Fitting a nanobody to a helix and a strand edge

A surface that sets a helix beside an exposed strand edge poses a mixed chemical problem. A binder must cover nonpolar side chains while supplying partners for the polar groups it takes away from water. Here that surface belonged to a polymerase nucleotidyl transferase domain-containing protein from unclassified Chloroflexota, and the binder was a nanobody. All structures and binding outcomes came from computation, not experiment.

Target sequence: MIGSKAVRQILYSLRKEAEQVLGKNLVDIFLFGSYAREDFTAESDIDILIVVNKSLTREEKNKMSCIISALSLENEVVIAYVIYKKEFFDNVGTPLILNVKEEGVKG

Starting nanobody: QVQLQESGGGLVQAGSSLRLACAATGSSISNYVLGWYRQAPGKQRGMVAIIGPDNVTLYADSVKGRFTISRDNAKNTVYLQMNSLKPEDTATYYCHADDLSKYGGIYRNNFYWGQGTQVTVSS

This is the structural model for those sequences.
């Protein structure tokens, strides 16, 4: 089980890698869920929302998959993530989006 | 759901080459993130190379230029070509697959490991 400091380092590493892959397409990365609330257990996933300007190309999706798989294994954690366009994130009130806006932590 | 079986390990002299293979059964690996990891006695398991669905690759600094990961989706197999082997490459090499599945719009890691194959490089 990792603590809040280690999760923030994972977010920092993810941001750096995602900026190289996505460039200007990357808007924000949010931690949410139990790690953002600090009520996680050893069984908890790290829940991440990635906000982008436009839909990812196949190449971008595949590069992101590799980055996340490597970070997950290196840190012995399970990462669950979702990618939303900024337009959707700004204008739609799904339960996930509302949770991110209430409790989310920027990476 | 996927089972992984490594082969191709052995004892070789420094400077030699080996090719590891990892055959997958039970599911197609075409959309998986695949990789090779290694563990020497007394050390943590470390990444060697990763290959994504469209052959995007990542390598550990220690193996760049010497090792090449590849995949053959028709044979459901991932390979590691290891050239210019050094004694410090001695380890058990593990095949790894991540079925980064999407359910309800969410991607989540689902890891699978092989049993490992020993590579020993003598000086």
């Amino acid at each position: 089980m990792i603590g809040s400091k280690a999760v923030r380092q994972i977010l920092y590493s993810l941001r750096k890698e995602a900026e190289q892959v996505l460039g200007k397409n990357l808007v924000d990365i949010f931690l949410f869920g139990s790690y953002a609330r600090e009520d996680f257990t050893a069984e908890s996933d790290i829940d991440i929302l990635i906000v982008v300007n436009k839909s990812l190309t196949r190449e971008e999706k595949n590069k992101m998959s590799c980055i996340i798989s490597a970070l997950s294994l290196e840190n012995e954690v399970v990462i669950a993530y979702v990618i939303y366009k900024k337009e959707f994130f700004d204008n739609v009130g799904t339960p996930l989006i509302l949770n991110v806006k209430e409790e989310g932590v920027k990476g | 759901q996927v089972q992984l079986q490594e082969s191709g390990g052995g004892l070789v002299q420094a400077g030699s080459s080996l090719r590891l293979a990892c055959a997958a059964t039970g599911s197609s690996i075409s959309n998986y993130v695949l990789g090779w990891y290694r563990q020497a006695p007394g050390k943590q398991r470390g990444m060697v190379a990763i290959i994504g669905p469209d052959n995007v690759t990542l390598y550990a600094d220690s193996v760049k230029g010497r090792f090449t990961i590849s995949r053959d989706n028709a044979k459901n197999t991932v390979y590691l070509q290891m050239n210019s082997l050094k004694p410090e490459d001695t380890a058990t090499y593990y095949c790894h697959a991540d079925d980064l599945s999407k359910y309800g719009g969410i991607y989540r890691n689902n890891f699978y490991w092989g049993q490992g194959t020993q590579v020993t490089v003598s000086s």

Numbering runs sequentially along each chain, without an antibody scheme. At the start, nanobody CDR1, CDR2 and framework residues lay against the target helix bearing N62 to L73, while CDR3 reached both that helix and the strand bearing I79 to V82. Each trial made replacements in the nanobody and was compared with the working design, the best so far.

1. G52->S in CDR2 was paired with D98->E in CDR3. G52 had grazed target C66, and D98 had hydrogen-bonded to target S69. The variant ranked worse and had no reliable pose. Both replacements added length, possibly where there was little room, but their effects could not be separated.

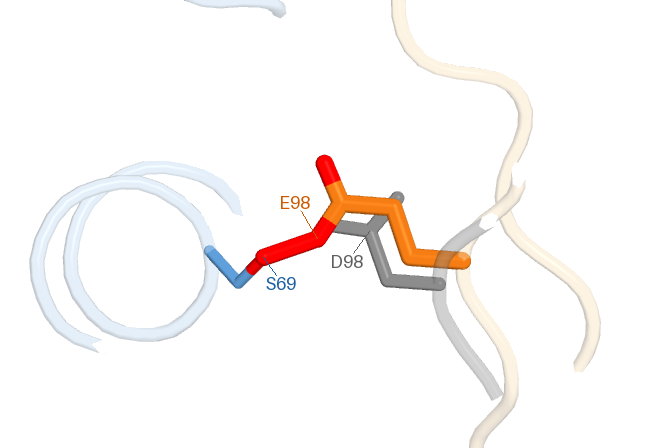
D98->E near target S69, with the old side chain gray, the new one orange and the target blue. Throughout, dashed lines are the polar contacts of just the one model drawn; the discussion ignores those that don't recur across predictions.

2. G105->H and R108->K both changed CDR3. G105 had brushed target Y81 and V82, while R108 had lain against target V78 and A80 and formed a salt bridge with target D45. By the model, binding became less likely, and the placement was uncertain. Lysine kept the charge but may have matched D45 less well than arginine's broad guanidinium group.

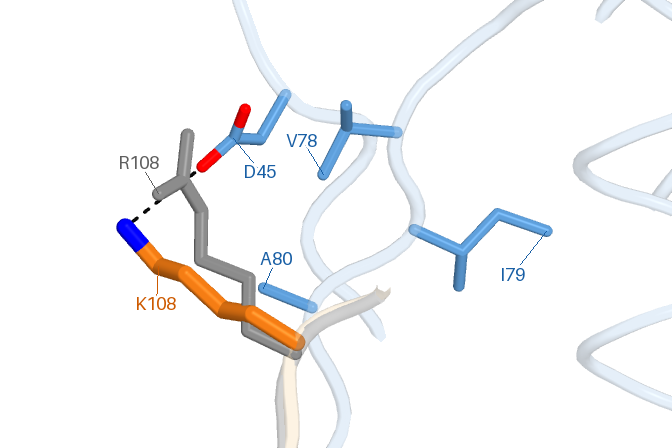
R108->K with target D45, V78, I79 and A80.

3. H96->Y, I106->Y, R108->I and N109->D reworked CDR3. H96 had touched target L73, I106 target A80, and R108 the patch around target D45. N109 had hydrogen-bonded to target S72 and the I79 backbone. The set was expected to reduce affinity and yielded no trustworthy complex. Exchanging a positive charge for a nearby negative one plausibly suited this acidic patch poorly.

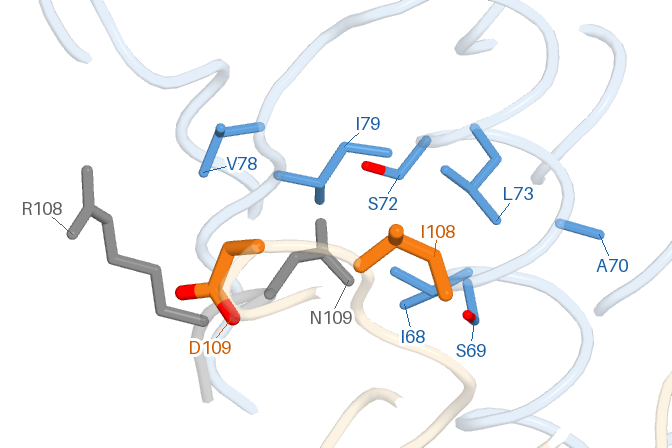
R108->I and N109->D, laid onto the earlier pose, with target S69, S72, V78 and I79.

4. D54->T and N109->Y replaced hydrogen-bonding partners of target N62 and of target S72 and I79, respectively. The pair ranked worse, with no dependable pose. Tyrosine may have been too bulky between helix and strand, although D54->T could also have contributed.

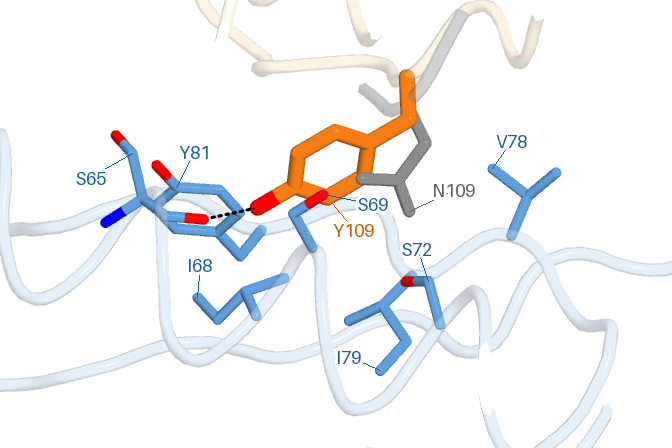
N109->Y with target I68, S72, I79 and Y81.

5. Y107->L alone changed a CDR3 residue that rested on target Y81 and paired with it backbone to backbone. The model judged this variant less likely to bind and could not place it reliably. Leucine offers the same backbone groups, so the cause was unclear.

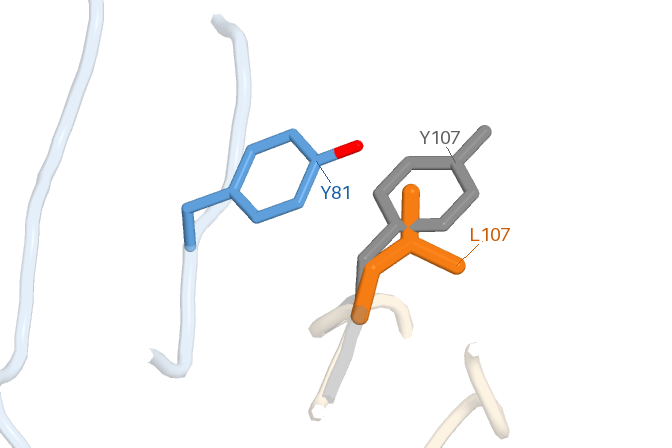
Y107->L beside target Y81.

6. D98->H exchanged the carboxylate bonded to target S69 for an imidazole ring. A reduction in affinity was expected, and the complex was poorly defined. This single replacement suggested that aspartate's compact hydrogen-bond acceptor suited the serine better.

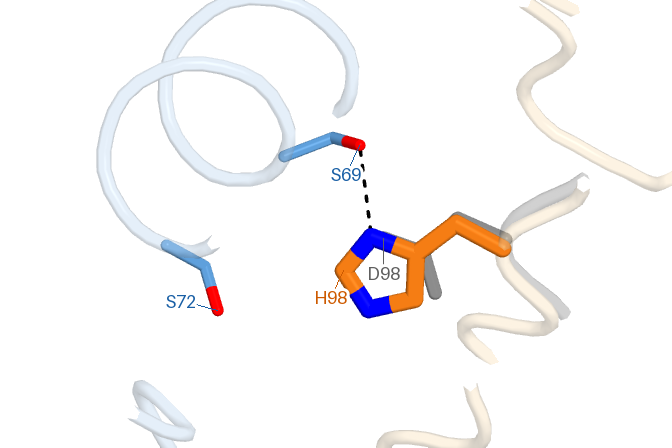
D98->H with target S69 and S72.

7. D54->E, G105->D, I106->P and N109->S were tried together. The old residues had met target N62, the Y81 and V82 pair, A80, and the S72 and I79 pair, respectively. The variant ranked worse and lacked a credible pose. Proline at 106 might have distorted the neighboring backbone pairing, but no replacement could be singled out.

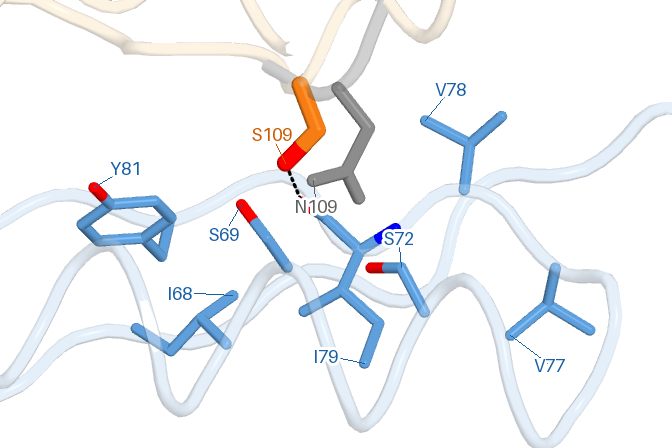
N109->S with target S69, S72, V78 and I79.

8. I106->M changed a branched side chain that touched only target A80. It was expected to enhance affinity and entered the working design. Methionine kept that contact and also reached target F32, Y81, V82 and L96. Its longer, flexible chain probably entered a hydrophobic patch that isoleucine could not reach.

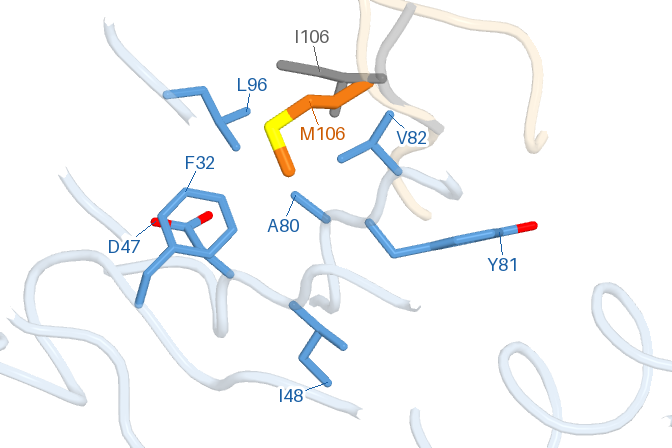
I106->M with target F32, A80, Y81, V82 and L96.

9. D98->H and Y107->L were combined, at the positions facing target S69 and Y81. The result ranked far worse than the working design, with no convincing placement. M106 evidently could not offset two replacements that had each been unfavorable in the starting design.

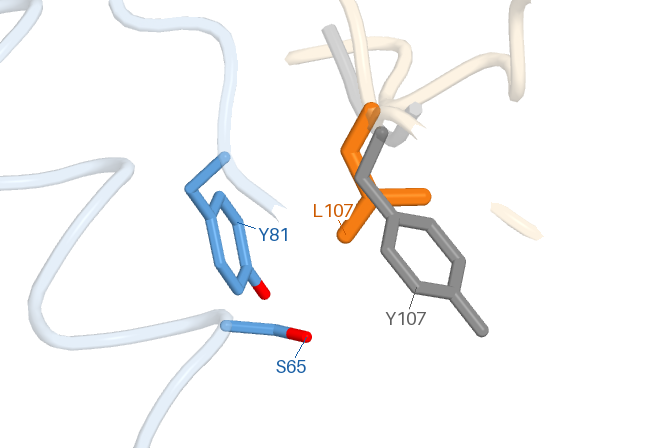
Y107->L with target S65 and Y81.

10. G105->Y, M106->R, Y107->H and R108->Y rewrote the stretch along target V78 to V82, which also reached target F32, L96 and D45. Binding was much less likely by the model, and no pose was secure. Putting a charge at the hydrophobic patch while removing the salt bridge was a plausible cause.

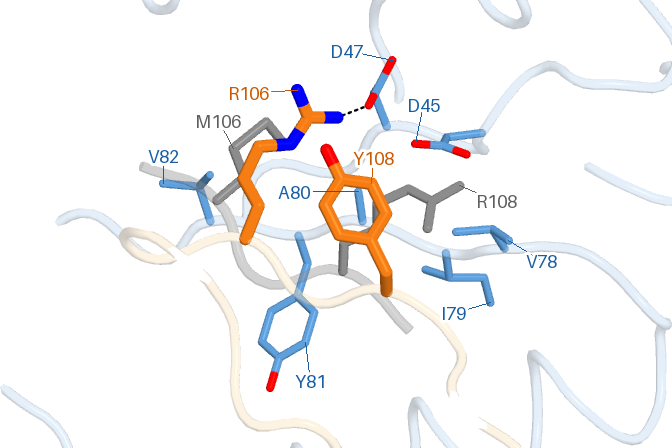
M106->R and R108->Y with target D45, D47, V78, A80 and V82.

11. L58->Y in CDR2 accompanied H96->M. L58 had made no consistent contact, and H96 had rested on target L73. The pair ranked better and was carried forward. Y58 reached target C66, M96 stayed on L73, and nanobody F111 gained contact with target S69. Fuller nonpolar coverage of the helix may have helped, through either replacement.

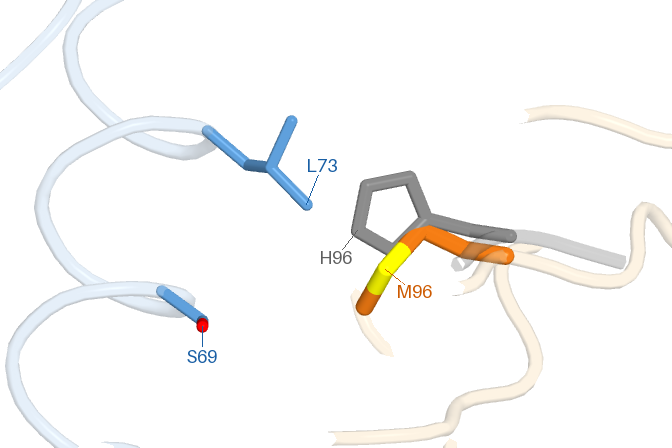
H96->M with target S69 and L73.

12. I50->E and V56->E put carboxylates into CDR2, where I50 had covered target C66 and A70, and V56 had touched target K63. The pair was expected to reduce affinity sharply and gave no reliable complex. Burying charge against cysteine and alanine probably cost more than any attraction to the lysine could repay.

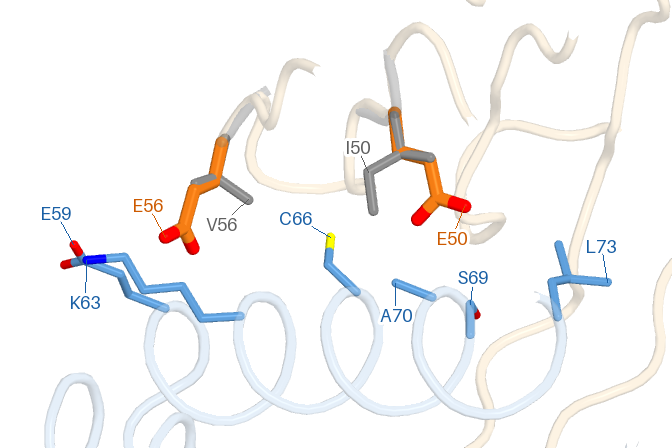
I50->E and V56->E, laid onto the earlier pose, with target K63, C66 and A70.

13. V33->I in CDR1 came with D54->G, Y58->L and Y107->L. V33 had touched target S65, C66 and S69, and the others target N62, C66 and Y81, respectively. By the model this variant was more likely to bind, and it became the working design. I33, L58 and L107 kept those contacts, including the backbone pairing, while G54 only skimmed N62. Nanobody P53 traded packing on N62 for a backbone hydrogen bond, V56 reached N62, and M106 reached target D47. D98 and L100 loosened against the helix. Glycine may have let CDR2 resettle, though no replacement was isolated. Y107->L, unfavorable earlier, was tolerated in this setting.

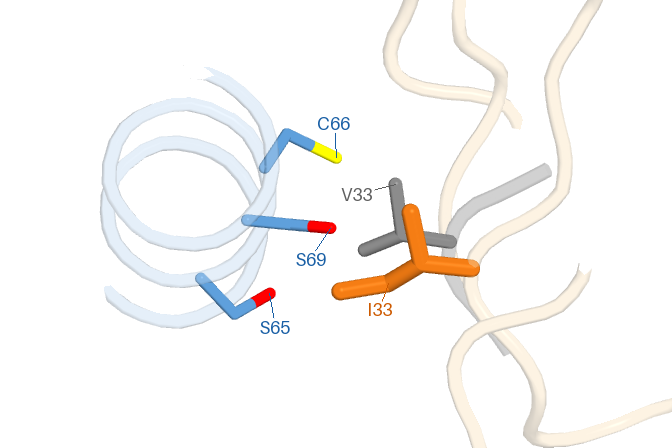
V33->I with target S65, C66 and S69.

14. D98->T and L100->Y altered the hydrogen-bond partner of target S69 and a CDR3 leucine that grazed target S65 and Y81. The variant ranked worse. Y100 settled against S65 and Y81 and hydrogen-bonded to S69 and the S65 backbone, but T98 scarcely met S69. Nanobody N109 shifted toward S69, losing its bond to target S72 and its backbone pairing with target I79, and I33 left S69. The new contacts apparently did not repay the disruption.

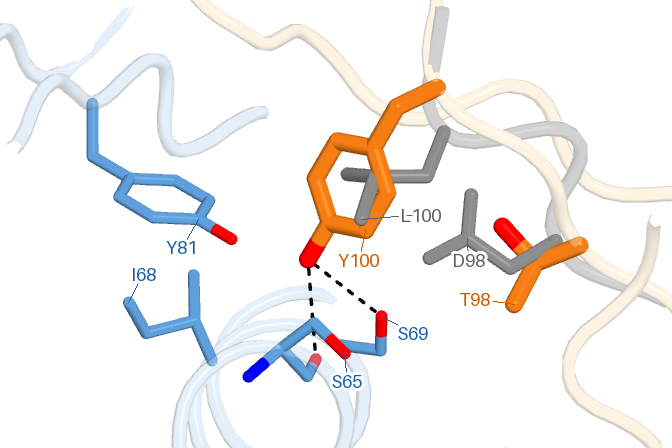
L100->Y and D98->T with target S65, I68, S69 and Y81.

15. I33->L, L58->G, M96->I and R108->F changed residues touching target S65, C66 and S69 (I33), C66 (L58), L73 (M96) and the D45 patch (R108). A large loss of affinity was expected, and the pose was unresolved. Removing the salt bridge while thinning the cover over C66 could explain this, but the individual costs were unknown.

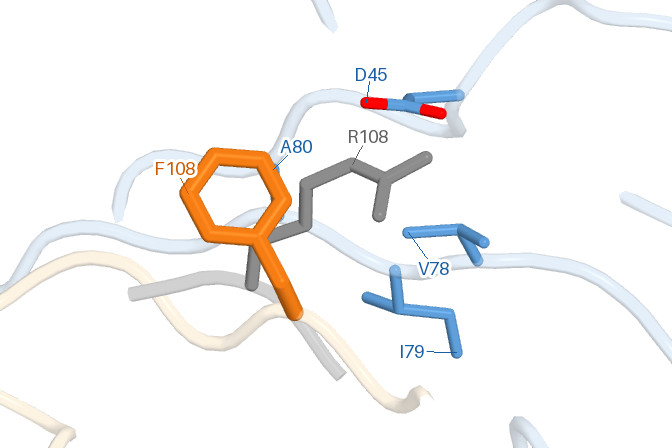
R108->F with target D45, V78, I79 and A80.

16. G105->D and N109->P changed a glycine that brushed target V82 and the asparagine bonded to target S72 and I79. The pair ranked better and was kept. D105 still only brushed V82. P109 gave up the hydrogen bonds and lightly touched target I68, S69, S72, V78 and I79, while nanobody L100 and F111 regained contact with target S65 and S69, respectively. Proline may have stiffened the loop in a useful shape, but the contacts alone did not explain the gain.

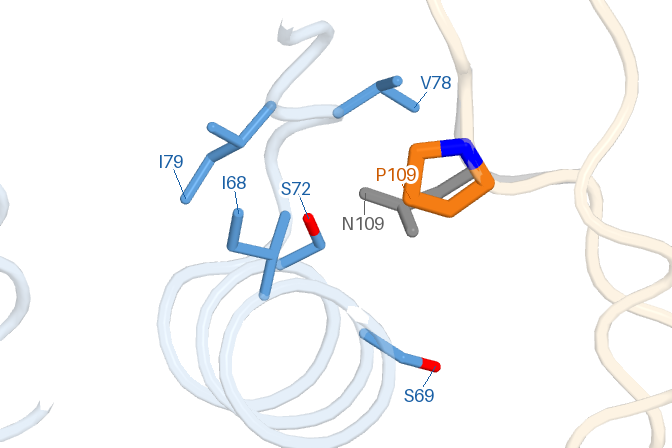
N109->P with target I68, S69, S72, V78 and I79.

The design from trial 16 was the overall best. It ranked far better than the start and had a confidently predicted interface, carrying V33->I, D54->G, H96->M, G105->D, I106->M, Y107->L and N109->P.

Final nanobody: QVQLQESGGGLVQAGSSLRLACAATGSSISNYILGWYRQAPGKQRGMVAIIGPGNVTLYADSVKGRFTISRDNAKNTVYLQMNSLKPEDTATYYCMADDLSKYGDMLRPNFYWGQGTQVTVSS

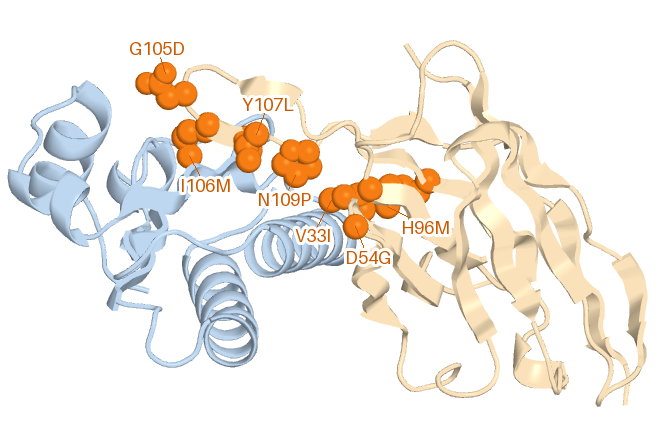
The final complex, target pale blue and nanobody pale orange, with side chains that differ from the start as orange spheres.

The predictions favored nonpolar cover for the target helix: nanobody I33, I50 and L58 around target C66, and Y37, M96, F111 and W113 around target L73. At the strand they favored a long, flexible hydrophobic side chain at nanobody 106, reaching target F32, V82 and L96. This was the only gain traced to a single replacement. Position 107 supplied backbone pairing with target Y81, with side-chain preference depending on context.

The favored polar anchors were nanobody D98 at target S69 and R108 at target D45. Every variant that altered either ranked worse, although R108 was never changed alone. The side-chain hydrogen bonds of nanobody D54 and N109 were dispensable in the combinations that introduced glycine and proline there. The predictions argued against charges on the nonpolar patches, and against added bulk whose new contacts displaced existing ones.